The target is a DUF3888 domain-containing protein from Planococcaceae.

Target sequence: MRKIIFIFCMLLLPTDAHGILPKGTKENLLEDATKTNATERITRELLIEEAFLRSMSGEISNSIKDYYGEIWLYFLPRITKVTKNEAEDNFDVTVQVVTYQRAIMPPYGLETVTFRIPGYKVLNFQHKEIKEGDLPEDEFNLDVK

Starting antibody Fv, numbered sequentially along each chain: VH: QVQLVQSGAEVKKPGSSVKVSCKASGYAIKKYSLHWVRQAPGQGLEWIGYIALFIDYIEYNQKFKDKATITADESTNTAYMELSSLRSEDTAVYYCARFDYDTSYWGQGTLVTVSS VL: DIQMTQSPSTLSASVGDRVTITCSASSSVSYIHWYQQKPGKAPKLLIYTTSNLASGVPARFSGSGSGTEFTLTISSLQPDDFATYYCHQRDDYPHTFGQGTKVEVK

This is the structural model for those sequences.
């Protein structure tokens, strides 16, 4: 598994920054048929998450612009929480991104946004300044309820 | 305590190459970008580029894109910059640096002298 | 490329003088940073994000400005302040420094 970086409106960064997967991660899952099936499921989940986050790029960008009053770019989008509301037949999805202005340099913002789906109503927006050493590292950490 | 320690001075002939190392201690180089900056004798500072391992990204100043190659080795916590096809105008002190929000850390500099 | 132009290139001053160095960007930047460099030494951060003093920097240093025009001020020059000063933008690629301002003894 290589790290794939979502950089909305970042035209200067390759979408698949070339790199070898970290040791002891997904690449070790391809050793037999049962591991191949698990790898295909994990790959599918990662592709679905990526596709979902890309489909939401406008809503994410608008929530950030509403907060800052101007356009900011983001990278490292991830879903941190999904709640299915059975009674209302909808979902609350929490997305987290790291924001920057033009070059990927501090100051960074850590933006945590909860959307109601369908409709993409912003239920909550939390901003935190973060230091360069505190960037989120675990893009597979998903809190599902 | 963050510290950046560079390899020693080099004297090189035109047309050759040199690889400058920058060993970090007190932090993991994966977590921060690491920059290369040069200063020709009696001149100002020039940004060469950086490596941001946390997103597997390298950016070069276009002026140096065909001159400099930036790499890193996480297992030794060391960044490298290789200069190719050396010319006399490449004579400079080369710094590695980490630029945080509110501070900066610099290596001691590596003098690369290119002469016949 | 965002070109950073400092003025003056060289400044002769005496201890106690108020020193002002300007930095002009060829296009708007959100932040600039100021560095001090003494001969044979690596640069040292003085001011980050235009106006904030780095840790351990004396209060006689200050920074101001926005958009394309920025200023470093030393309110009362001290013997330790004779050095070369650089402005730096890292808002956009390539990151660029001003050409430097040497503050020397009158």
């Amino acid at each position: 598994m290589r790290k794939i970086i979502f950089i909305f409106c970042m035209l200067l960064l390759p979408t698949d920054a070339h790199g070898i997967l970290p040791k002891g991660t997904k690449e070790n899952l391809l050793e037999d048929a049962t591991k191949t099936n698990a790898t295909e499921r994990i790959t599918r989940e990662l592709l679905i998450e990526e596709a979902f986050l890309r489909s939401m790029s406008g809503e994410i960008s608008n929530s950030i612009k509403d907060y800052y009053g101007e356009i900011w770019l983001y990278f490292l989008p991830r879903i941190t929480k999904v709640t299915k509301n059975e009674a209302e037949d909808n979902f609350d999805v929490t997305v987290q991104v790291v924001t920057y202005q033009r070059a990927i340099m501090p100051p960074y913002g850590l933006e945590t946004v909860t959307f109601r789906i369908p409709g993409y109503k912003v239920l909550n927006f939390q901003h935190k300044e973060i230091k360069e050493g505190d960037l989120p590292e675990d893009e597979f950490n998903l809190d599902v309820k | 305590q963050v510290q950046l320690v560079q390899s020693g001075a080099e004297v090189k002939k035109p047309g050759s190459s040199v690889k400058v190392s920058c060993k970090a201690s007190g932090y993991a180089i994966k977590k921060y970008s690491l920059h290369w900056v040069r200063q020709a004798p009696g001149q100002g500072l020039e940004w060469i580029g950086y490596i941001a391992l946390f997103i597997d990204y390298i950016e070069y100043n276009q002026k140096f894109k065909d001159k400099a190659t930036i790499t890193a080795d996480e297992s030794t916590n060391t960044a490298y910059m290789e200069l190719s096809s050396l010319r006399s105008e490449d004579t400079a002190v080369y710094y590695c640096a980490r630029f945080d929000y509110d501070t900066s850390y610099w290596g001691q500099g590596t003098l690369v002298t290119v002469s016949s | 490329d965002i070109q950073m132009t400092q003025s003056p290139s060289t400044l002769s001053a005496s201890v106690g003088d108020r020193v002002t160095i300007t930095c002009s960007a060829s296009s708007s930047v959100s932040y600039i940073h100021w560095y001090q460099q003494k001969p044979g030494k690596a640069p040292k951060l003085l001011i980050y994000t235009t106006s904030n003093l780095a840790s351990g920097v004396p209060a006689r240093f200050s920074g101001s400005g926005s958009g394309t025009e920025f200023t470093l001020t030393i309110s009362s020059l001290q013997p330790d302040d004779f050095a070369t000063y650089y402005c730096h933008q890292r808002d956009d690629y390539p990151h660029t420094f001003g050409q430097g301002t040497k503050v020397e003894v009158k």

All structures here are computer models, and every effect on binding is predicted from them rather than measured.

## Round 1: Heavy-chain 30 and 32, light-chain 92

Changing heavy-chain lysine 30 to threonine, heavy-chain tyrosine 32 to leucine and light-chain aspartate 92 to phenylalanine is predicted to be strongly deleterious. Originally, Lys30 has no stable partner, Tyr32 rests against target Glu132 and Gly133, and Asp92 forms a salt bridge with target Arg102. The variant cannot be placed reliably. Losing the ring or the charge pair may be responsible, but the effects are inseparable.

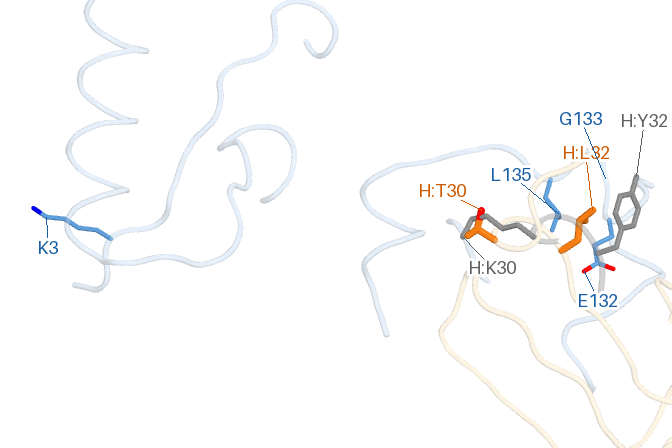
Heavy-chain tyrosine 32 to leucine and lysine 30 to threonine, with old side chains gray, new ones orange, and target residues including Glu132 and Gly133 blue. Only one of the repeated predictions is pictured each time, with dashes for its possible hydrogen bonds; the description keeps to bonds found in a majority of the models.

## Round 2: Light-chain 31

Light-chain tyrosine 31 to serine is predicted to be neutral, so the starting design remains the current lead. The tyrosine lies against target Pro107, whereas serine makes no lasting contact. Aromatic rings often pair well with proline, but this pairing appears dispensable.

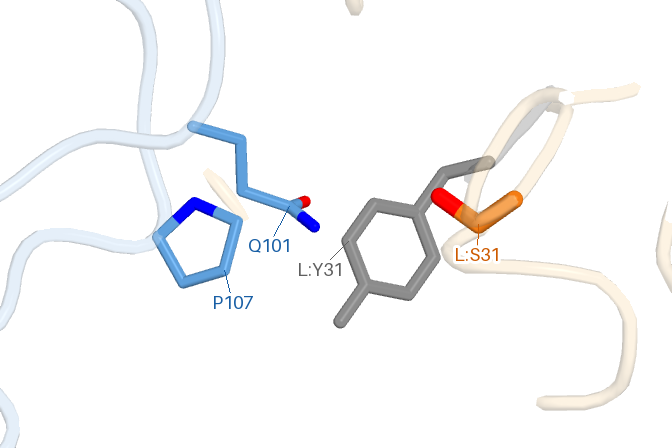
Light-chain tyrosine 31 to serine, with target Gln101 and Pro107.

## Round 3: Heavy-chain 56

The prediction for heavy-chain aspartate 56 to tryptophan is also neutral. Neither side chain engages the target consistently, so the added nonpolar surface presumably finds nothing to cover.

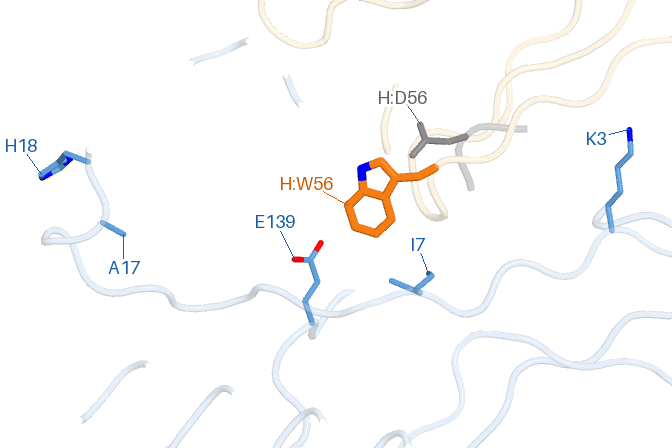
Heavy-chain aspartate 56 to tryptophan, with target Lys3, Ile7, His18 and Glu139.

## Round 4: Light-chain 90

Changing light-chain arginine 90 to lysine is predicted to leave binding much the same. Both residues lean on target Met105, probably through the hydrocarbon stems beneath their charges. A hydrogen bond appears between heavy-chain Tyr101 and target Glu129 without evident benefit, and the change is not kept.

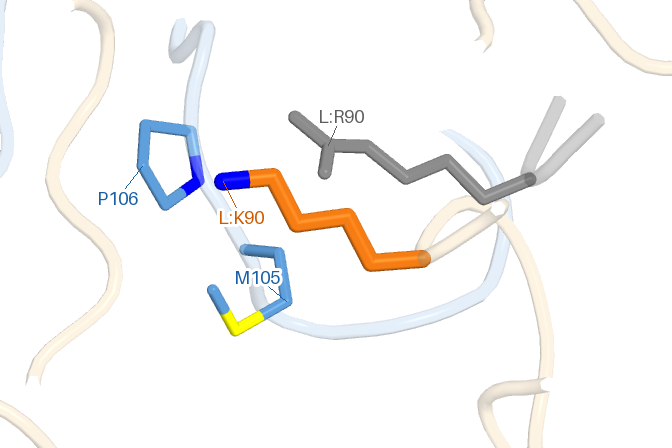
Light-chain arginine 90 to lysine, with target Met105 and Pro106.

## Round 5: Light-chain 95

Light-chain histidine 95 to tryptophan is predicted to diminish binding sharply. The histidine meets target Met105, as do heavy-chain His35 and Tyr50. With tryptophan, no dependable arrangement emerges, suggesting that its fused rings are too bulky for this shared space.

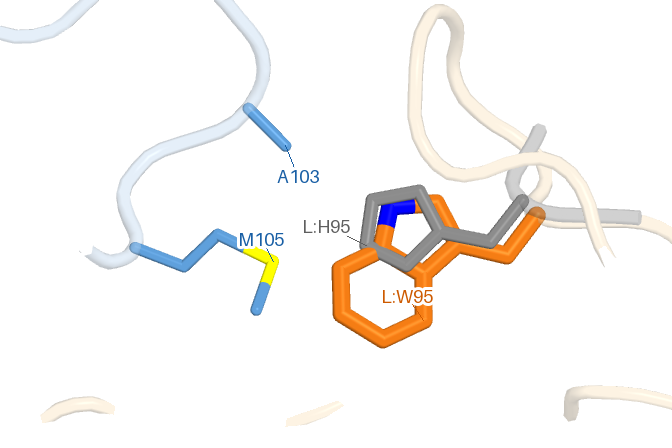
Light-chain histidine 95 to tryptophan, with target Ala103 and Met105.

## Round 6: Light-chain 93

A strongly deleterious effect is predicted for light-chain tyrosine 93 to arginine. The tyrosine covers target Ala103 and hydrogen-bonds to the backbone of target Ile104. The variant's placement is uncertain, but a flexible, charged side chain seems a poor substitute for a rigid ring that positions a hydroxyl.

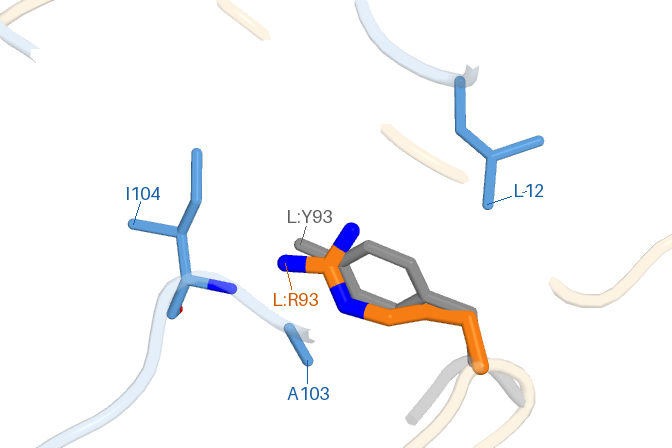
Light-chain tyrosine 93 to arginine, overlaid on the earlier design's pose, with target Ala103 and Ile104.

## Round 7: Heavy-chain 57

Heavy-chain tyrosine 57 to isoleucine is predicted to diminish binding. The tyrosine has no persistent target contact in the current lead, and the variant has no clear docking geometry, so the contacts leave this loss unexplained.

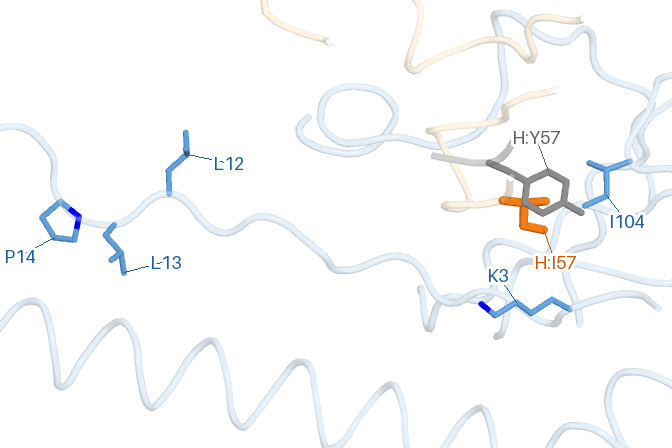
Heavy-chain tyrosine 57 to isoleucine, with target Leu12, Leu13, Pro14 and Ile104.

## Round 8: Light-chain 31

Changing light-chain tyrosine 31 to valine is predicted to be deleterious. The ring against target Pro107 is removed, and the complex cannot be modelled with confidence. Since serine is tolerated, ring loss alone is an unlikely cause; valine's branching near the backbone may suit this loop poorly.

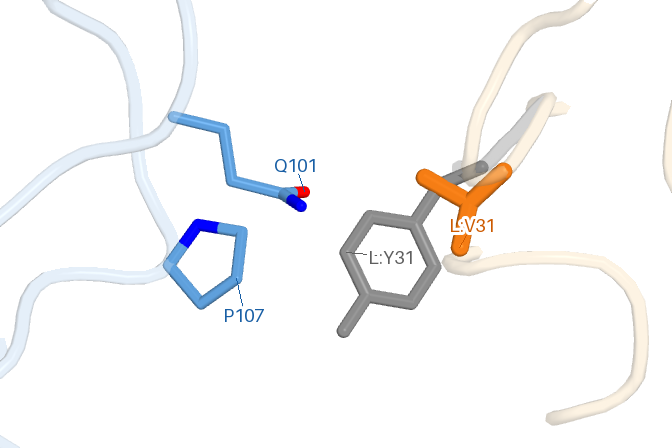
Light-chain tyrosine 31 to valine, overlaid on the earlier design's pose, with target Gln101 and Pro107.

## Round 9: Heavy-chain 31, 57 and 101

Together, the heavy-chain changes lysine 31 to threonine, tyrosine 57 to phenylalanine and tyrosine 101 to histidine are predicted to diminish binding greatly. Beforehand, Lys31 forms a salt bridge with target Glu137, Tyr101 lies across target Pro106 and Pro107, and Tyr57 lacks a regular partner. Lost charge pairing or packing could matter, but the variant's structure is unreliable and no single change can be blamed.

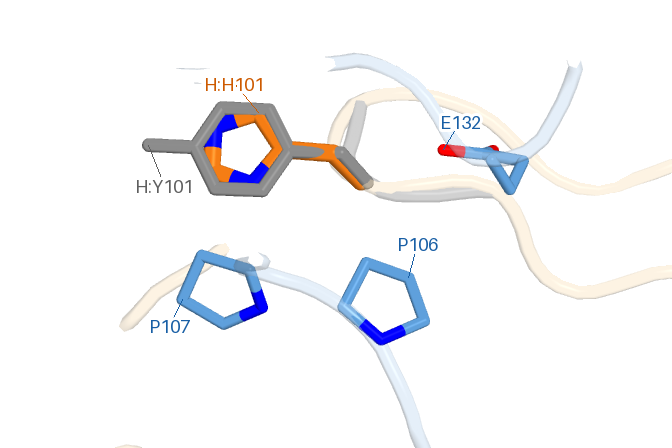
Heavy-chain tyrosine 101 to histidine, overlaid on the earlier design's pose, with target Pro106, Pro107 and Glu132.

## Round 10: Heavy-chain 52

Heavy-chain alanine 52 to leucine is predicted to boost binding, and the variant becomes the current lead. Alanine makes no sustained contact, while leucine just grazes target Ile104 and Tyr108.

Elsewhere, heavy-chain Phe54 reaches target Glu137, heavy-chain Ile55 trades target Ile104 for Ile20, and heavy-chain Asp56 forms a salt bridge with target Lys23. Heavy-chain Tyr101 leaves target Pro106. The benefit may owe more to a resettled loop than to leucine's own contacts.

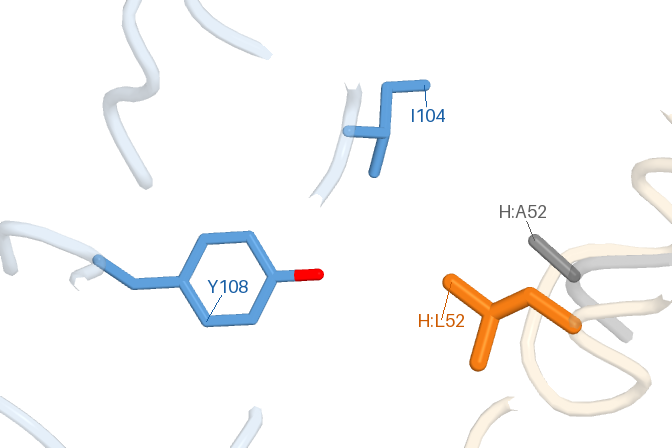
Heavy-chain alanine 52 to leucine, with target Ile104 and Tyr108.

## Round 11: Light-chain 95

Light-chain histidine 95 to phenylalanine is predicted to be strongly beneficial and joins heavy-chain Leu52 in the current lead. Phenylalanine keeps the contact with target Met105 and adds Ala103. Its ring plausibly matches these nonpolar residues better than polar histidine does, without tryptophan's bulk.

Heavy-chain Phe54 also gains target Leu76. The improvement comes despite lost packing of heavy-chain Ile55 against target Ile20 and light-chain Arg90 against Met105, and a lost backbone hydrogen bond between light-chain Asp91 and target Ala103.

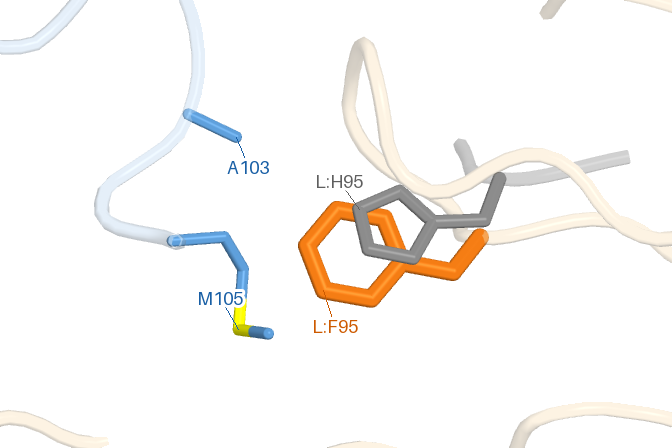
Light-chain histidine 95 to phenylalanine, with target Ala103 and Met105.

## Round 12: Heavy-chain 55, light-chain 31 and 93

Combining heavy-chain isoleucine 55 to methionine, light-chain tyrosine 31 to lysine and light-chain tyrosine 93 to methionine is predicted to be deleterious. In the current lead, Ile55 touches target Phe75, Leu76 and, once again, Ile104; methionine retains only Phe75. Lys31 exchanges packing against target Pro107 for a hydrogen bond to Gln101. Met93 keeps target Ala103 but loses the bond to the Ile104 backbone. The antibody also shifts, so reduced contact around Ile104 is only one possible cause.

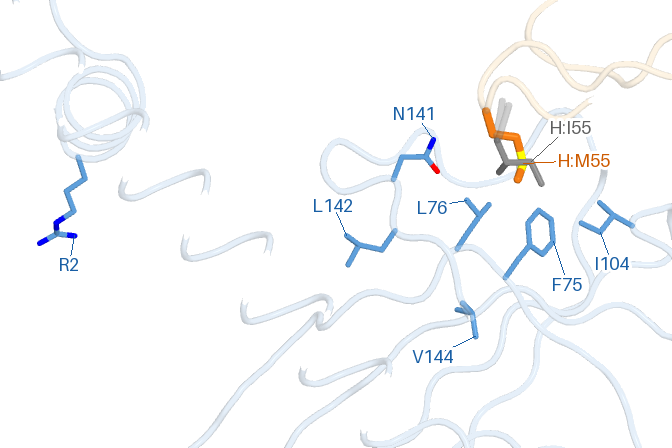
Heavy-chain isoleucine 55 to methionine, with target Phe75, Leu76 and Ile104.

## Round 13: Heavy-chain 56, light-chain 28 and 93

Heavy-chain aspartate 56 to alanine, light-chain serine 28 to tyrosine and light-chain tyrosine 93 to isoleucine are jointly predicted to diminish binding. Position 56 now has no stable partner with either residue, and position 28 keeps a backbone hydrogen bond to target Arg102. Ile93 only brushes target Ala103 and loses the bond to the Ile104 backbone, making it the likeliest cause, though it is not tested alone.

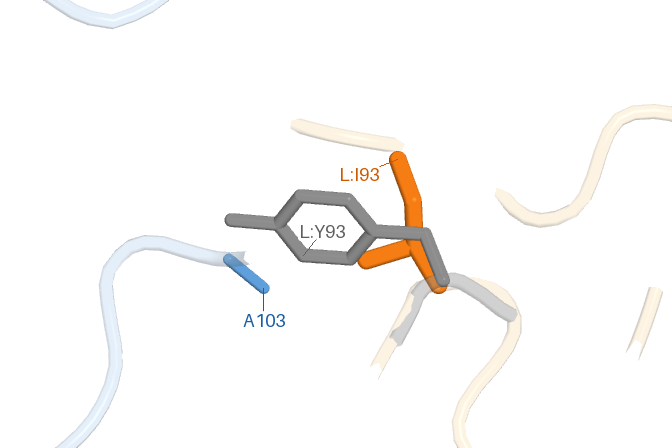
Light-chain tyrosine 93 to isoleucine, with the old binder overlaid on the new pose beside target Ala103.

## Round 14: Heavy-chain 33

For heavy-chain serine 33 to phenylalanine, the predicted effect is strongly deleterious. Serine scarcely reaches target Met105, whereas phenylalanine presses against both Ile104 and Met105. Heavy-chain Tyr101 gains target Pro107, and light-chain Asp91 regains its backbone bond with target Ala103.

However, heavy-chain Tyr50 loses its hydrogen bond to the target Ile104 backbone, heavy-chain Ile55 leaves target Leu76, and heavy-chain Tyr57 gives up the Ile104 contact it has in the current lead. The new ring appears to displace more valuable interactions than it creates.

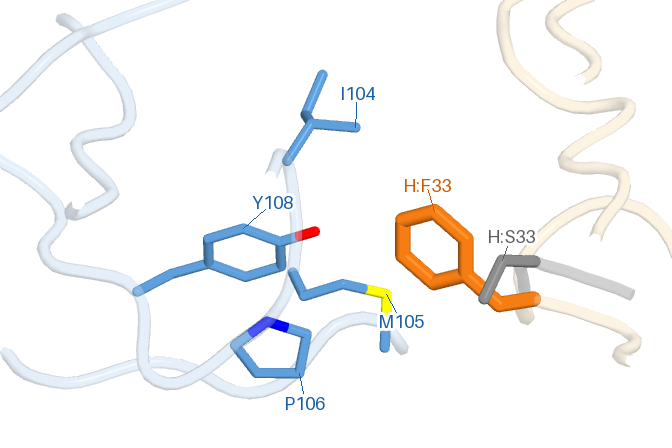
Heavy-chain serine 33 to phenylalanine, with target Ile104, Met105, Pro106 and Tyr108.

## Round 15: Heavy-chain 102, light-chain 30 and 31

Changing heavy-chain aspartate 102 to proline, light-chain serine 30 to asparagine and light-chain tyrosine 31 to methionine is predicted to boost binding, and all three enter the current lead. Ser30 by now only skims target Gln101, while the longer asparagine hydrogen-bonds to it. Met31 preserves the packing against target Pro107. Position 102 makes no lasting contact either way, though proline may stiffen its loop. The credit belongs to the combination.

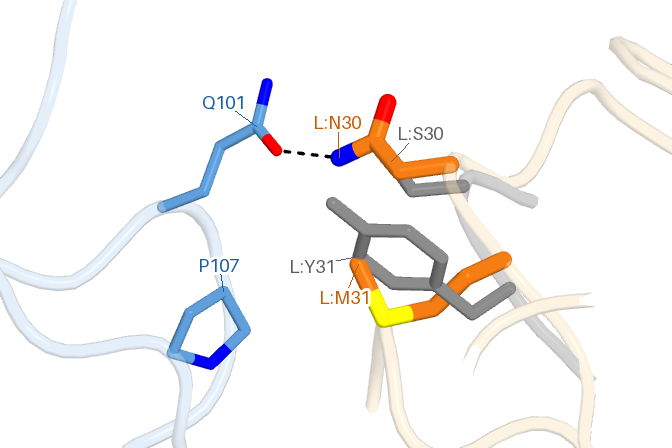
Light-chain serine 30 to asparagine and tyrosine 31 to methionine, with target Gln101 and Pro107.

## Round 16: Heavy-chain 33

Applied to the updated lead, heavy-chain serine 33 to phenylalanine is again predicted to be deleterious. Serine now hydrogen-bonds to target Glu132 through both backbone and side chain. Phenylalanine keeps only the backbone bond, while lying against target Ile104, Met105 and Glu132.

Light-chain Asp91 and Asp92 add interactions with target Arg102, but heavy-chain Tyr50, Ile55 and Tyr57 all lose their hold on Ile104. Crowding is again the probable explanation, and serine stays.

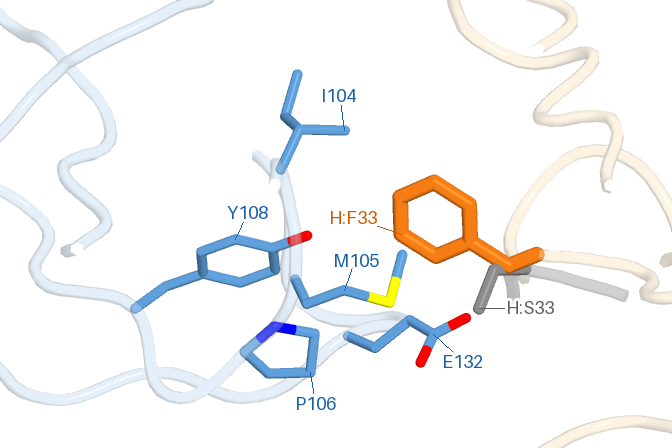
Heavy-chain serine 33 to phenylalanine, with target Ile104, Met105 and Glu132.

## What the predictions favor

The best design comes from round 15 and carries heavy-chain Leu52 and Pro102 with light-chain Asn30, Met31 and Phe95. It is predicted to bind far better than the starting antibody, and its interface is modelled with moderate confidence.

Final sequence: VH: QVQLVQSGAEVKKPGSSVKVSCKASGYAIKKYSLHWVRQAPGQGLEWIGYILLFIDYIEYNQKFKDKATITADESTNTAYMELSSLRSEDTAVYYCARFDYPTSYWGQGTLVTVSS VL: DIQMTQSPSTLSASVGDRVTITCSASSSVNMIHWYQQKPGKAPKLLIYTTSNLASGVPARFSGSGSGTEFTLTISSLQPDDFATYYCHQRDDYPFTFGQGTKVEVK

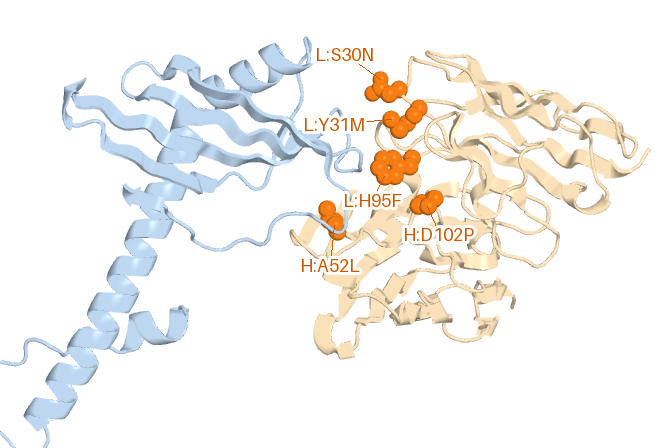
The whole final complex, with the target pale blue, the binder pale orange and side chains that differ from the start as orange spheres.

The predictions favor a close, largely nonpolar fit around target Ala103, Ile104 and Met105. Light-chain 95 does best with phenylalanine, while tyrosines at light-chain 93 and heavy-chain 50 combine packing with hydrogen bonds to the target backbone. Heavy-chain His35, Leu52, Ile55 and Tyr57 complete this patch, and heavy-chain Phe54 extends it toward target Leu76 and Leu135.

Around that core, the models pair heavy-chain Lys31 with target Glu137, heavy-chain Tyr32 and Ser33 with target Glu132, light-chain Asp91 and Asp92 with target Arg102, and light-chain Asn30 with target Gln101.

The predictions disfavor tryptophan at light-chain 95, replacement of light-chain Tyr93, valine at light-chain 31 and isoleucine at heavy-chain 57. They also favor keeping heavy-chain 33 small, apparently so that its neighbors can stay in contact with target Ile104.